# Fitting a minibinder to a Corynebacterium DUF2020 protein

A surface that mixes acidic groups with exposed hydrophobic side chains poses a double problem. A binder must cover the greasy patches while giving polar partners to the groups it separates from water. The target here, a DUF2020 domain-containing protein from Corynebacterium, offered such a surface to a helical minibinder of 81 residues.

Target sequence: MRLRLLTSLVAVCALAAGCSQGSSLTTPTLSPPPQSSDPQAAPAAPAGDGLPVDAVPDTSRDASDTCPYLEPQFVAETNGQVVTGVGIDGRFDPPACQFWSYPEEPQLTVTVRRMDSFDEAMAVVDWAAPIEQTAPADEPEGWDGGRFGGGEVPGRSGAGYAVAKDNVAVVVLTNQDESFKAEVVAQHVIATLGL

Starting binder: KREYRQRPGETDEEYERKLALREELEPHMPEARRRYLAGEYDGEEKARVADAFEAYYALIISAEAHRRLEEAIETYERLLA

Structure prediction before any mutation:
């Protein structure tokens, strides 16, 4: 009945909390460093296509570029966002393509790697879609790799689909949460390039 | 070749339930994908069908996976029947 009131202890709590705002920022992003995820490989060394396994496209939002195997209309319809810019990276052959909407980060990135072997192609897939965090991907027939939804792979906010067959790897990354969107693009790219 | 597998922290019962639900969804997947790609869904229905695809592909978080798979089954039974 009579709850005593020594709730006055509350005042003590308030004082303790009020002081530590400054310190908070000292530990903000002590988050672990990027990764050691990949064991021994020396990523500086080129792979069979002349680029490291972990090479990422380096493009800009320049709307004047044209992806030779993927139309902006198809990307907009599949990924659900208007395309405001297209960039290509000719270090890759065929070139890697990035598509933007209004946000600063690309809405969709496509990389096609023609390697010297299946093992090298699969290394690209394993880098893009680590087996520990991803579900199997097996479309189209004969292709094998991994898929993931948004937030499922550390360091990737969006979804992805990464597959290899023979010496070829195809990686599609989207800013969307649904890996199916990345898969539709990957299958379209595979078909268009005759892979 | 990668395979679908039990996640760390997922109990055997949770994993078996997830597999059973995925098996129930699997026959619907070809038609659901075809209709989605043909533009036969829009608005909220399109979003739910896309969520159902991801429920089928989800590898982690067993309790959430069960709920998402059950919702996907109901969605497909309503939209594809």
């Amino acid at each position: 009945m009579r709850l005593r009131l020594l709730t006055s202890l509350v005042a003590v709590c308030a004082l303790a909390a009020g002081c530590s705002q400054g310190s908070s920022l000292t530990t903000p992003t002590l988050s672990p460093p990027p990764q050691s995820s990949d064991p021994q490989a020396a990523p500086a060394a080129p792979a069979g296509d002349g680029l490291p396994v972990d090479a990422v496209p380096d493009t800009s939002r320049d709307a004047s570029d044209t992806c030779p195997y993927l139309e902006p209309q198809f990307v907009a319809e599949t990924n659900g966002q208007v395309v405001t810019g297209v960039g290509i990276d000719g270090r890759f052959d065929p070139p890697a393509c990035q598509f933007w909407s209004y946000p600063e980060e690309p809405q969709l990135t496509v990389t096609v790697r023609r390697m010297d072997s299946f093992d090298e192609a699969m290394a690209v897939v394993d880098w893009a879609a680590p087996i520990e965090q991803t579900a199997p991907a097996d479309e189209p027939e004969g292709w094998d790799g991994g898929r993931f939804g948004g937030g499922e792979v550390p360091g990737r906010s969006g979804a992805g689909y990464a597959v290899a067959k023979d010496n070829v790897a195809v990686v599609v990354l989207t800013n969307q949460d649904e890996s199916f969107k990345a898969e539709v693009v990957a299958q379209h790219v595979i078909a268009t390039l005759g892979l | 070749k990668r395979e679908y597998r039990q996640r760390p922290g997922e109990t055997d019962e949770e994993y078996e339930r997830k597999l059973a639900l995925r098996e129930e969804l699997e026959p619907h997947m070809p038609e659901a994908r075809r209709r989605y790609l043909a533009g036969e869904y829009d608005g909220e229905e399109k979003a739910r069908v896309a969520d159902a695809f991801e429920a089928y592909y989800a590898l982690i978080i067993s309790a959430e996976a069960h709920r998402r798979l059950e919702e996907a089954i109901e969605t497909y039974e309503r939209l594809l029947a």

All structures and binding effects were computed rather than measured, and they may be mistaken. A script chose the edits, and each variant was compared with its parent, the best design up to that point. Edited residues always belong to the binder, and those numbered above 100 belong to the target.

## 1. Leu37Val

Leu37, in the binder's first helix, rested against target Phe180 and Val184. With valine there, predicted affinity fell, and the parent was kept. Val37 only grazed Val184, while binder Arg33 left Phe180 and gained a salt bridge to Glu139. Valine was probably too short to cover the hydrophobic patch.

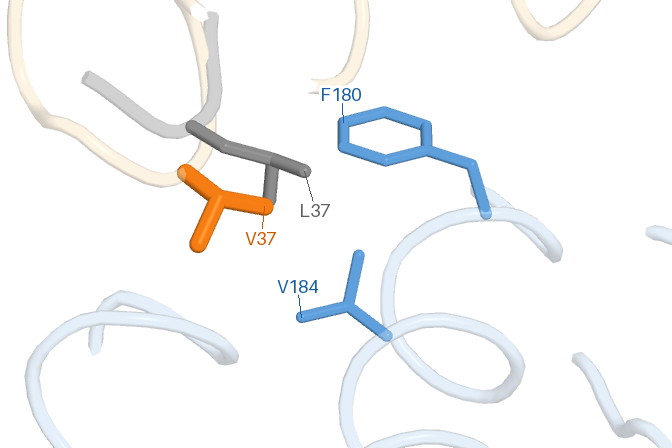
Leu37Val beside target Phe180 and Val184, with the old side chain gray, the new one orange and target residues blue. In every panel, a dashed line is a polar contact in that particular model; the description keeps to bonds found in a majority of the models.

## 2. Arg2Ser/Arg7His/Leu37Met/Tyr57Trp

Arg2, in the binder's opening loop, formed a salt bridge with target Asp126, hydrogen-bonded to Thr134 and the Ala129 backbone, and lay against Ile131, Pro136, Gly145 and Gly146. Arg7 bonded to the Glu132 backbone, Leu37 covered Phe180 and Val184, and Tyr57 leaned on Arg147.

Predicted affinity fell sharply, and the variant could not be placed reliably. Serine cannot span Arg2's network, a plausible cause, although the other edits may have contributed.

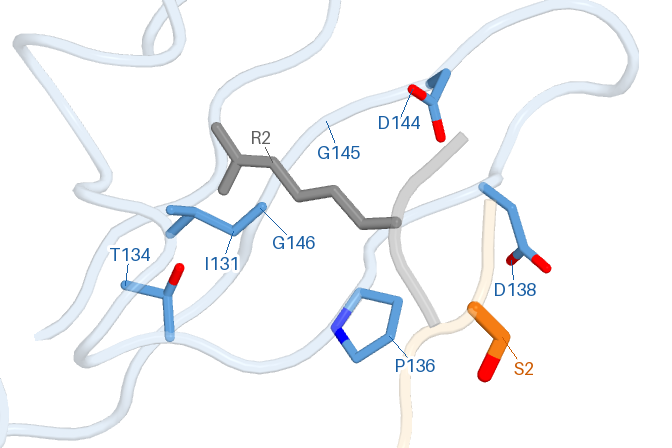
Arg2Ser laid onto the parent's pose, near target Ile131, Thr134 and Pro136.

## 3. Tyr57Glu

In the second helix, Tyr57 lay against target Arg147. Glutamate lowered predicted affinity and was not retained. It kept that contact and added a salt bridge to Arg147, but the binder shifted, bringing its Tyr4 against Ala135. An exposed charge pair must compete with water, so it may have been worth less than the ring's broad surface.

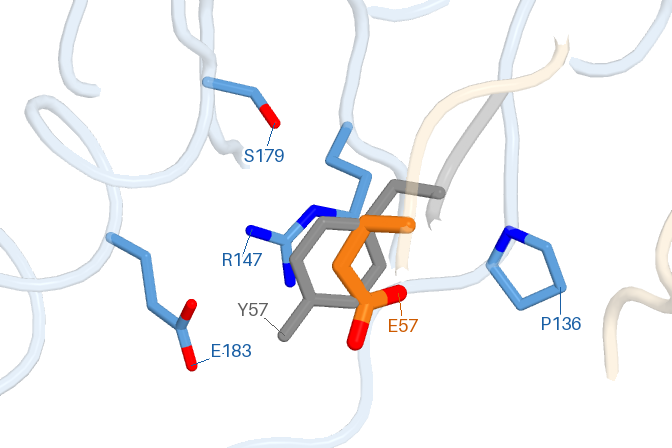
Tyr57Glu with target Pro136, Arg147, Ser179 and Glu183.

## 4. Arg2Ile/Glu54Asn

Arg2 held its network around Asp126, while Glu54, in the second helix, touched target Glu178 and hydrogen-bonded to the side chain and backbone of Ser179. Replacing both brought a steep fall in predicted affinity and left the binding mode uncertain. Isoleucine's side chain cannot hydrogen-bond, and asparagine is shorter than glutamate and neutral, so either could have been responsible.

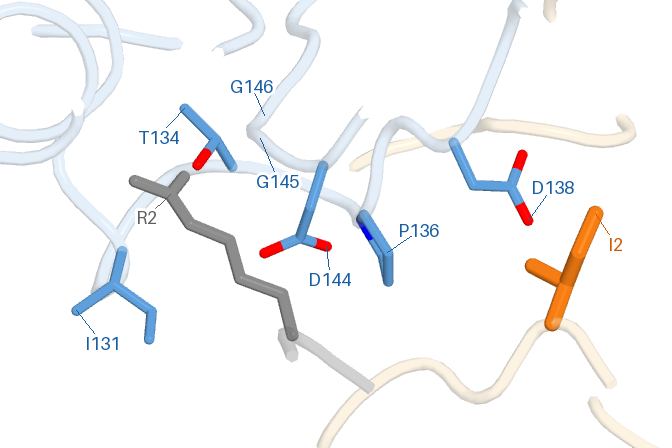
Arg2Ile on the parent's pose, among target Ile131, Thr134 and Gly145.

## 5. Glu54Lys

This edit reversed the charge of Glu54, the partner of target Ser179. Predicted affinity dropped steeply, with no dependable model of the complex. A carboxylate accepts hydrogen bonds whereas lysine's ammonium group donates them, so the Ser179 pairing probably could not survive.

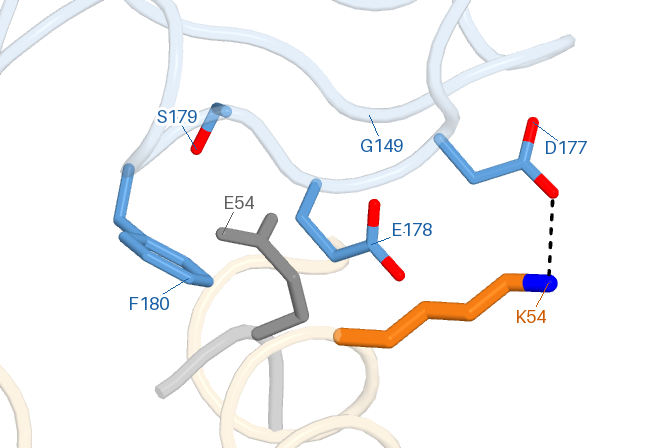
Glu54Lys beside target Glu178, Ser179 and Phe180.

## 6. Arg2Asn/Arg33His/Tyr36Gln/Glu54Phe

Arg33 and Tyr36, in the first helix, both touched target Phe180, and Arg33 also paired with Glu183. They changed along with Arg2 and Glu54, the partners of Asp126 and Ser179. The result was a large fall in predicted affinity. No trustworthy pose emerged, and with polar and hydrophobic contacts altered together, no single edit could be blamed.

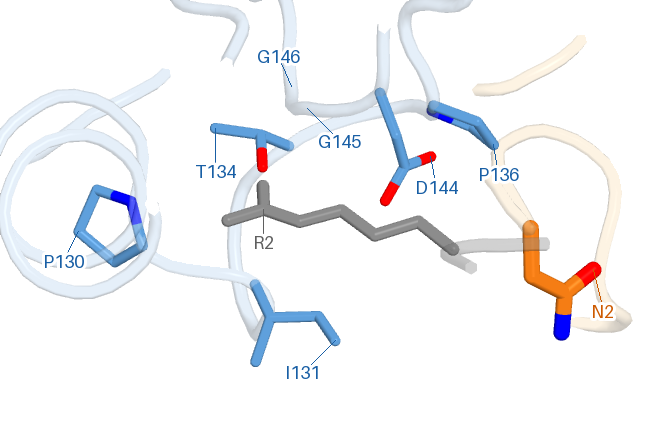
Arg2Asn overlaid on the parent's pose, with target Ile131, Thr134 and Pro136.

## 7. Arg5Val/Arg33Phe/Leu37Phe/Tyr57Glu

Loop residue Arg5 touched target Ile131 and bonded to its backbone, Arg33 and Leu37 met Phe180, and Tyr57 met Arg147. Predicted affinity fell far below the parent's, and the binder's placement was unresolved. Tyr57Glu had been unfavorable alone, and removing the arginines' polar contacts may have deepened the loss.

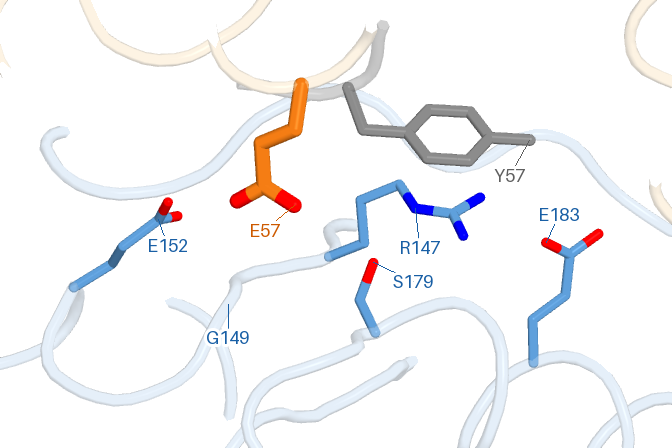
Tyr57Glu on the parent's pose, near target Arg147, Glu152 and Glu183.

## 8. Ala47Gln/Ala50Ile

The parent was still the starting design. In its second helix, Ala47 made no steady contact and Ala50 just brushed target Glu178. Predicted affinity rose sharply, and this variant became the parent.

Gln47 hydrogen-bonded to Glu178, while Ile50 settled against Glu178, Phe180 and Lys181. Binder Tyr4 also gained contact with Ala135. The larger side chains probably filled space that the alanines had left open, since even charged residues have carbon stems that isoleucine can cover. Neither edit was tested alone.

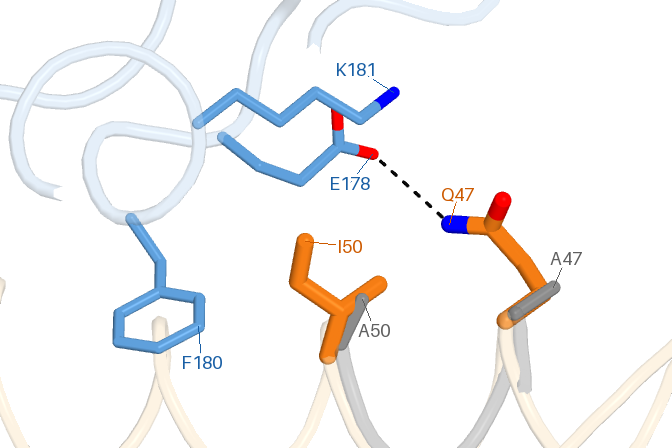
Ala47Gln/Ala50Ile with target Glu178, Phe180 and Lys181, the old binder laid onto the new pose.

## 9. Arg2Lys/Phe53Tyr/Ala63Ile/Glu74Ser

Arg2 paired with Asp126, and Phe53, in the second helix, touched Phe180. Ala63 and Glu74, in the third, had no lasting target contact. Although the interface edits were conservative, predicted affinity plunged and no reliable pose was found. Lysine may have failed to reproduce arginine's spread of hydrogen bonds, or tyrosine's hydroxyl may have fitted poorly beside Phe180.

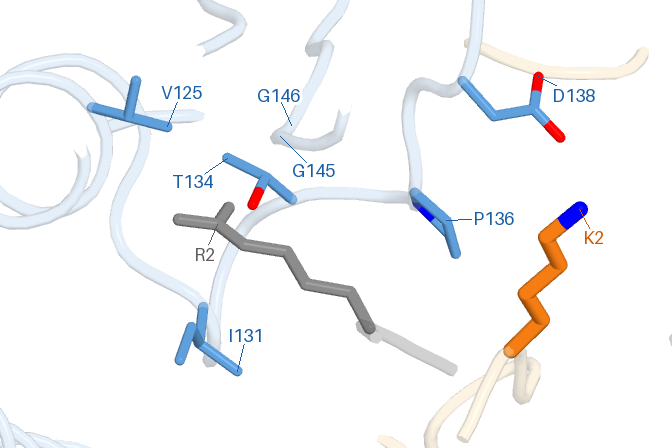
Arg2Lys placed on the parent's pose, with target Val125, Ile131 and Thr134.

## 10. Glu54Arg

In this parent, Glu54 hydrogen-bonded to the backbone of target Phe180 as well as to Ser179. Arginine sent predicted affinity steeply down and left the pose in doubt. As with lysine, the likely problem was a donor facing groups that needed an acceptor, despite the acidic residues nearby.

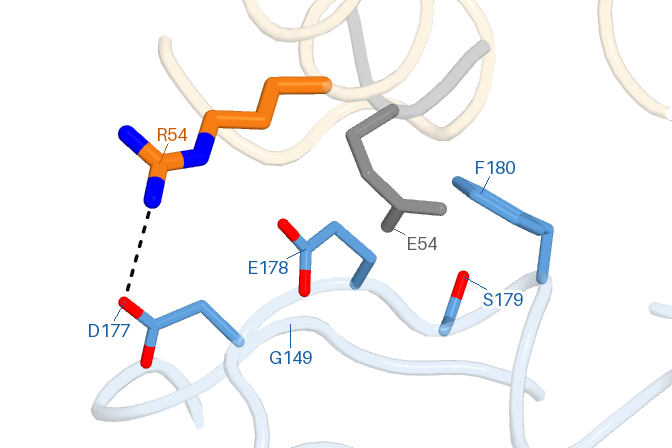
Glu54Arg near target Asp177, Glu178, Ser179 and Phe180.

## 11. Arg2Leu/Ala58Leu/Ile61Ala/His66Leu

Besides Arg2 with its polar network, this variant changed loop residue Ala58, which skimmed target Ala135 and Glu152, and Ile61 and His66, which lacked steady contacts. A large drop in predicted affinity followed.

Leu2 still touched Ile131 and Pro136 but made no polar bonds, and Leu58 only brushed Glu152. In the shifted pose, Tyr57 gained a hydrogen bond to Arg147, while Arg33 and Glu54 lost their links to Phe180. Hydrophobic contact alone seemed insufficient at position 2.

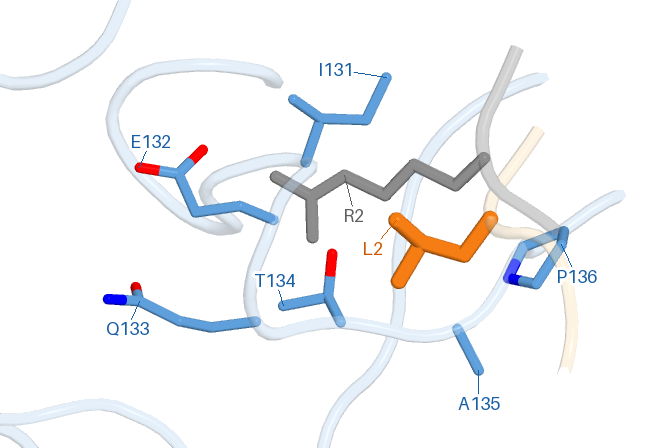
Arg2Leu with target Ile131, Thr134 and Pro136, the old binder laid onto the new pose.

## 12. Glu54Thr/Arg67Ile

Glu54 bonded to target Ser179 and Phe180, whereas Arg67, in the third helix, had no regular partner on the target. Predicted affinity fell heavily, without a credible bound arrangement. Threonine was probably too short to stand in for glutamate, though an effect of Arg67Ile could not be excluded.

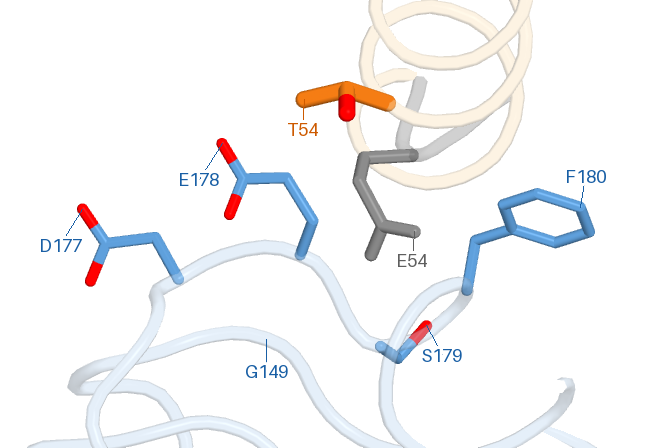
Glu54Thr alongside target Glu178, Ser179 and Phe180.

## 13. Lys1Asn/Glu3Lys/Tyr4Leu/Arg17Glu

In the opening loop, Lys1 grazed target Asp138 and Asp144, Glu3 grazed Pro136, and Tyr4 covered Ala135 and Pro136. Arg17 made no steady contact. Together the edits greatly lowered predicted affinity.

Asn1 met Asp144, Lys3 remained marginal and Leu4 kept only Pro136. The binder moved, and although Arg2 gained a bond to the Gly145 backbone, Leu37 and Ile50 came away from Phe180. Changes in the loop may thus have disturbed the helical contacts.

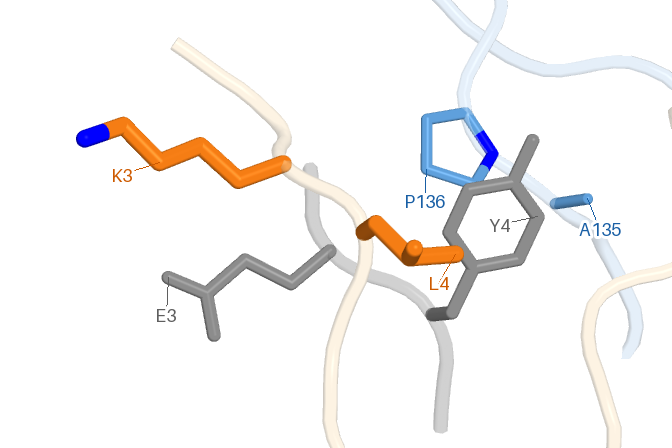
Glu3Lys/Tyr4Leu beside target Ala135 and Pro136.

## 14. Glu3Tyr

Glu3 made only glancing contact with target Pro136. Tyrosine caused a steep fall in predicted affinity, and the complex could not be modelled with confidence. So slight an original contact did not explain the loss.

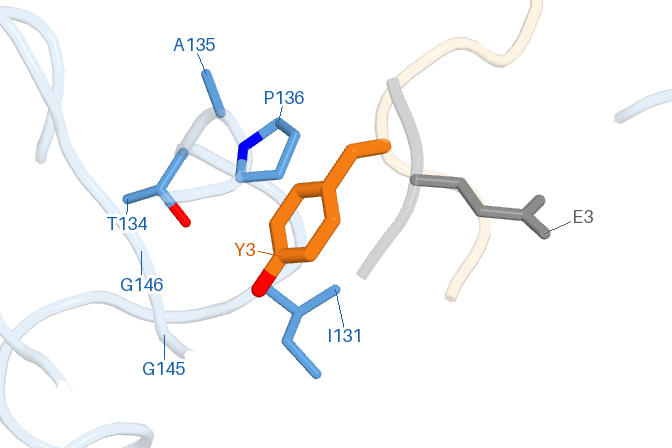
Glu3Tyr near target Thr134, Ala135 and Pro136.

## 15. Arg33Ile/Leu37Phe

Arg33 touched target Phe180 and formed a salt bridge with Glu183, while Leu37 covered Phe180 and Val184. With this more hydrophobic pair, predicted affinity fell a long way. The pose shifted, and Phe37 kept leucine's partners, but Ile33 had no steady contact. Losing arginine's reach and charge was a likely cause, though the bulkier ring may also have mattered.

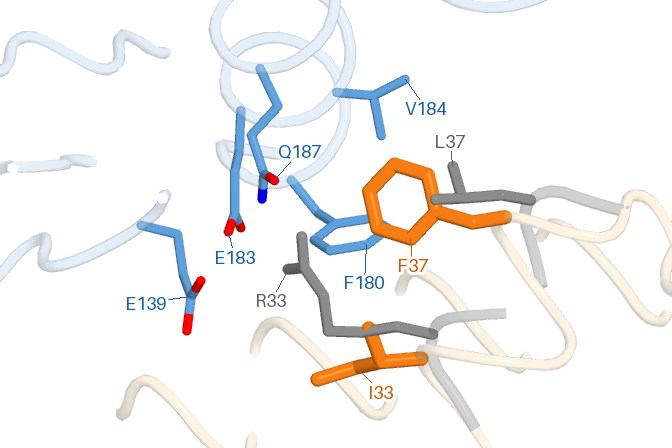
Arg33Ile/Leu37Phe with target Glu139, Phe180, Glu183 and Val184.

## 16. Tyr4Trp/Glu54Lys

Tyr4 lay over target Ala135 and Pro136, and Glu54 bonded to Ser179 and Phe180. Predicted affinity sank sharply, leaving no convincing pose. Glu54Lys had done the same alone, so this variant revealed little about tryptophan.

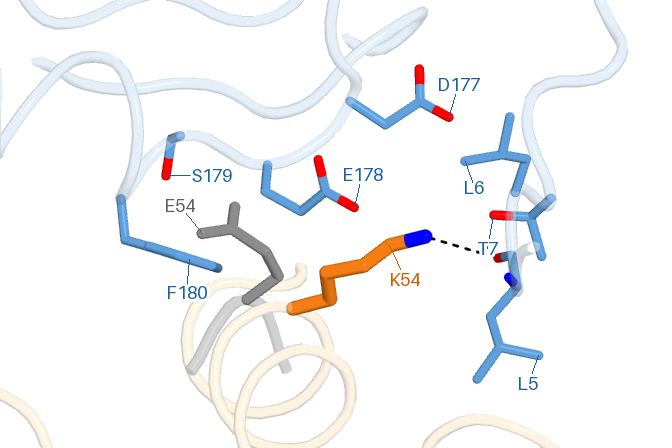
Glu54Lys with target Asp177, Glu178, Ser179 and Phe180.

## 17. Lys1Arg/Tyr4Val/Asp42Thr/Tyr76Leu

Variant 8 remained the parent. Its Lys1 skimmed target Asp138 and Asp144, Tyr4 covered Ala135 and Pro136, and Asp42 and Tyr76 had no steady contacts. Predicted affinity rose, and all four edits were carried forward.

Arg1 formed a salt bridge with Asp126 and lay against Met122 and Ile131, while Val4 only brushed Pro136. Binder Arg2, Arg5 and Arg33 gained contacts with Ala135, Glu132 and Glu139, respectively, but Leu37 lost Phe180 and Val184, and Ile50 lost Lys181. Arg1's combination of charge pairing and surface coverage plausibly outweighed the losses, although no variant isolated it.

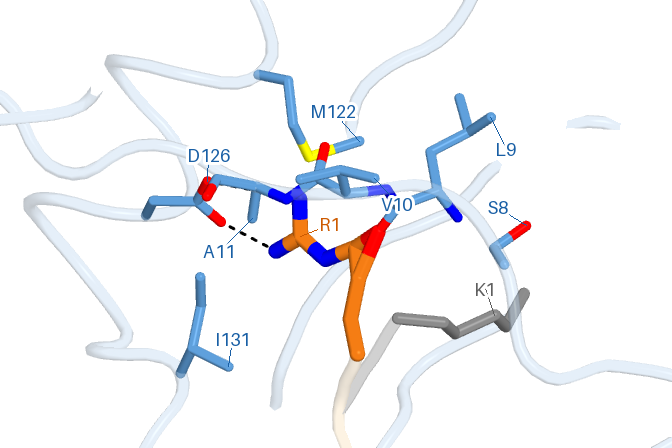
Lys1Arg with target Met122, Asp126 and Ile131, the old binder laid onto the new pose.

## 18. Ser62Gly

Ser62, in the loop before the third helix, had no steady contact with the target. Glycine raised predicted affinity and was kept. It made no steady contact either, so the interface offered no direct explanation. Its backbone freedom may have eased the turn.

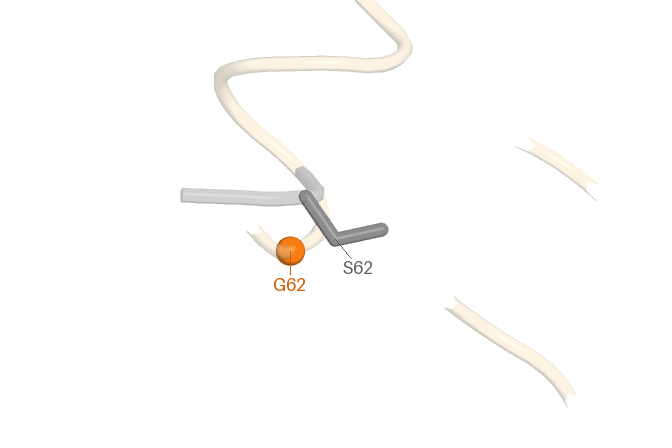
Ser62Gly, with no target residue close enough to draw.

## What the predictions favor

Variant 18 was the best design, carrying Lys1Arg/Tyr4Val/Asp42Thr/Ala47Gln/Ala50Ile/Ser62Gly/Tyr76Leu. Its predicted affinity stood far above the start's, and its interface was modelled with confidence.

Final binder: RREVRQRPGETDEEYERKLALREELEPHMPEARRRYLAGEYTGEEKQRVIDAFEAYYALIIGAEAHRRLEEAIETLERLLA

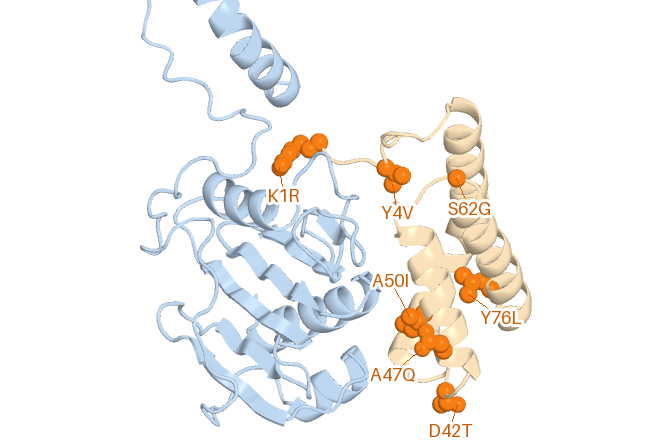
The final complex, with the target pale blue, the binder pale orange and side chains that differ from the start as orange spheres.

Around target Asp126 and Ile131, the predictions favor arginine at binder positions 1 and 2, supplying charge and a long contact surface, plus hydrogen bonds from Arg2. Every replacement of Arg2, even lysine, accompanied a large predicted loss, though always alongside other edits.

Around target Phe180, they favor hydrophobic cover from Tyr36, Ile50 and Phe53, with Arg33 reaching Glu139 and Glu183. Tyrosine is preferred to glutamate at position 57, facing Arg147. Glutamate is favored at 54, and glutamine at 47 in company with Ile50, although their earlier hydrogen bonds were not evident in the final model.

The predictions argue against a positive charge at 54, tyrosine at 3 and valine at 37. They also discourage trading the interface arginines for purely hydrophobic side chains, since this target appears to need reach and hydrogen-bond geometry as well as matching charge.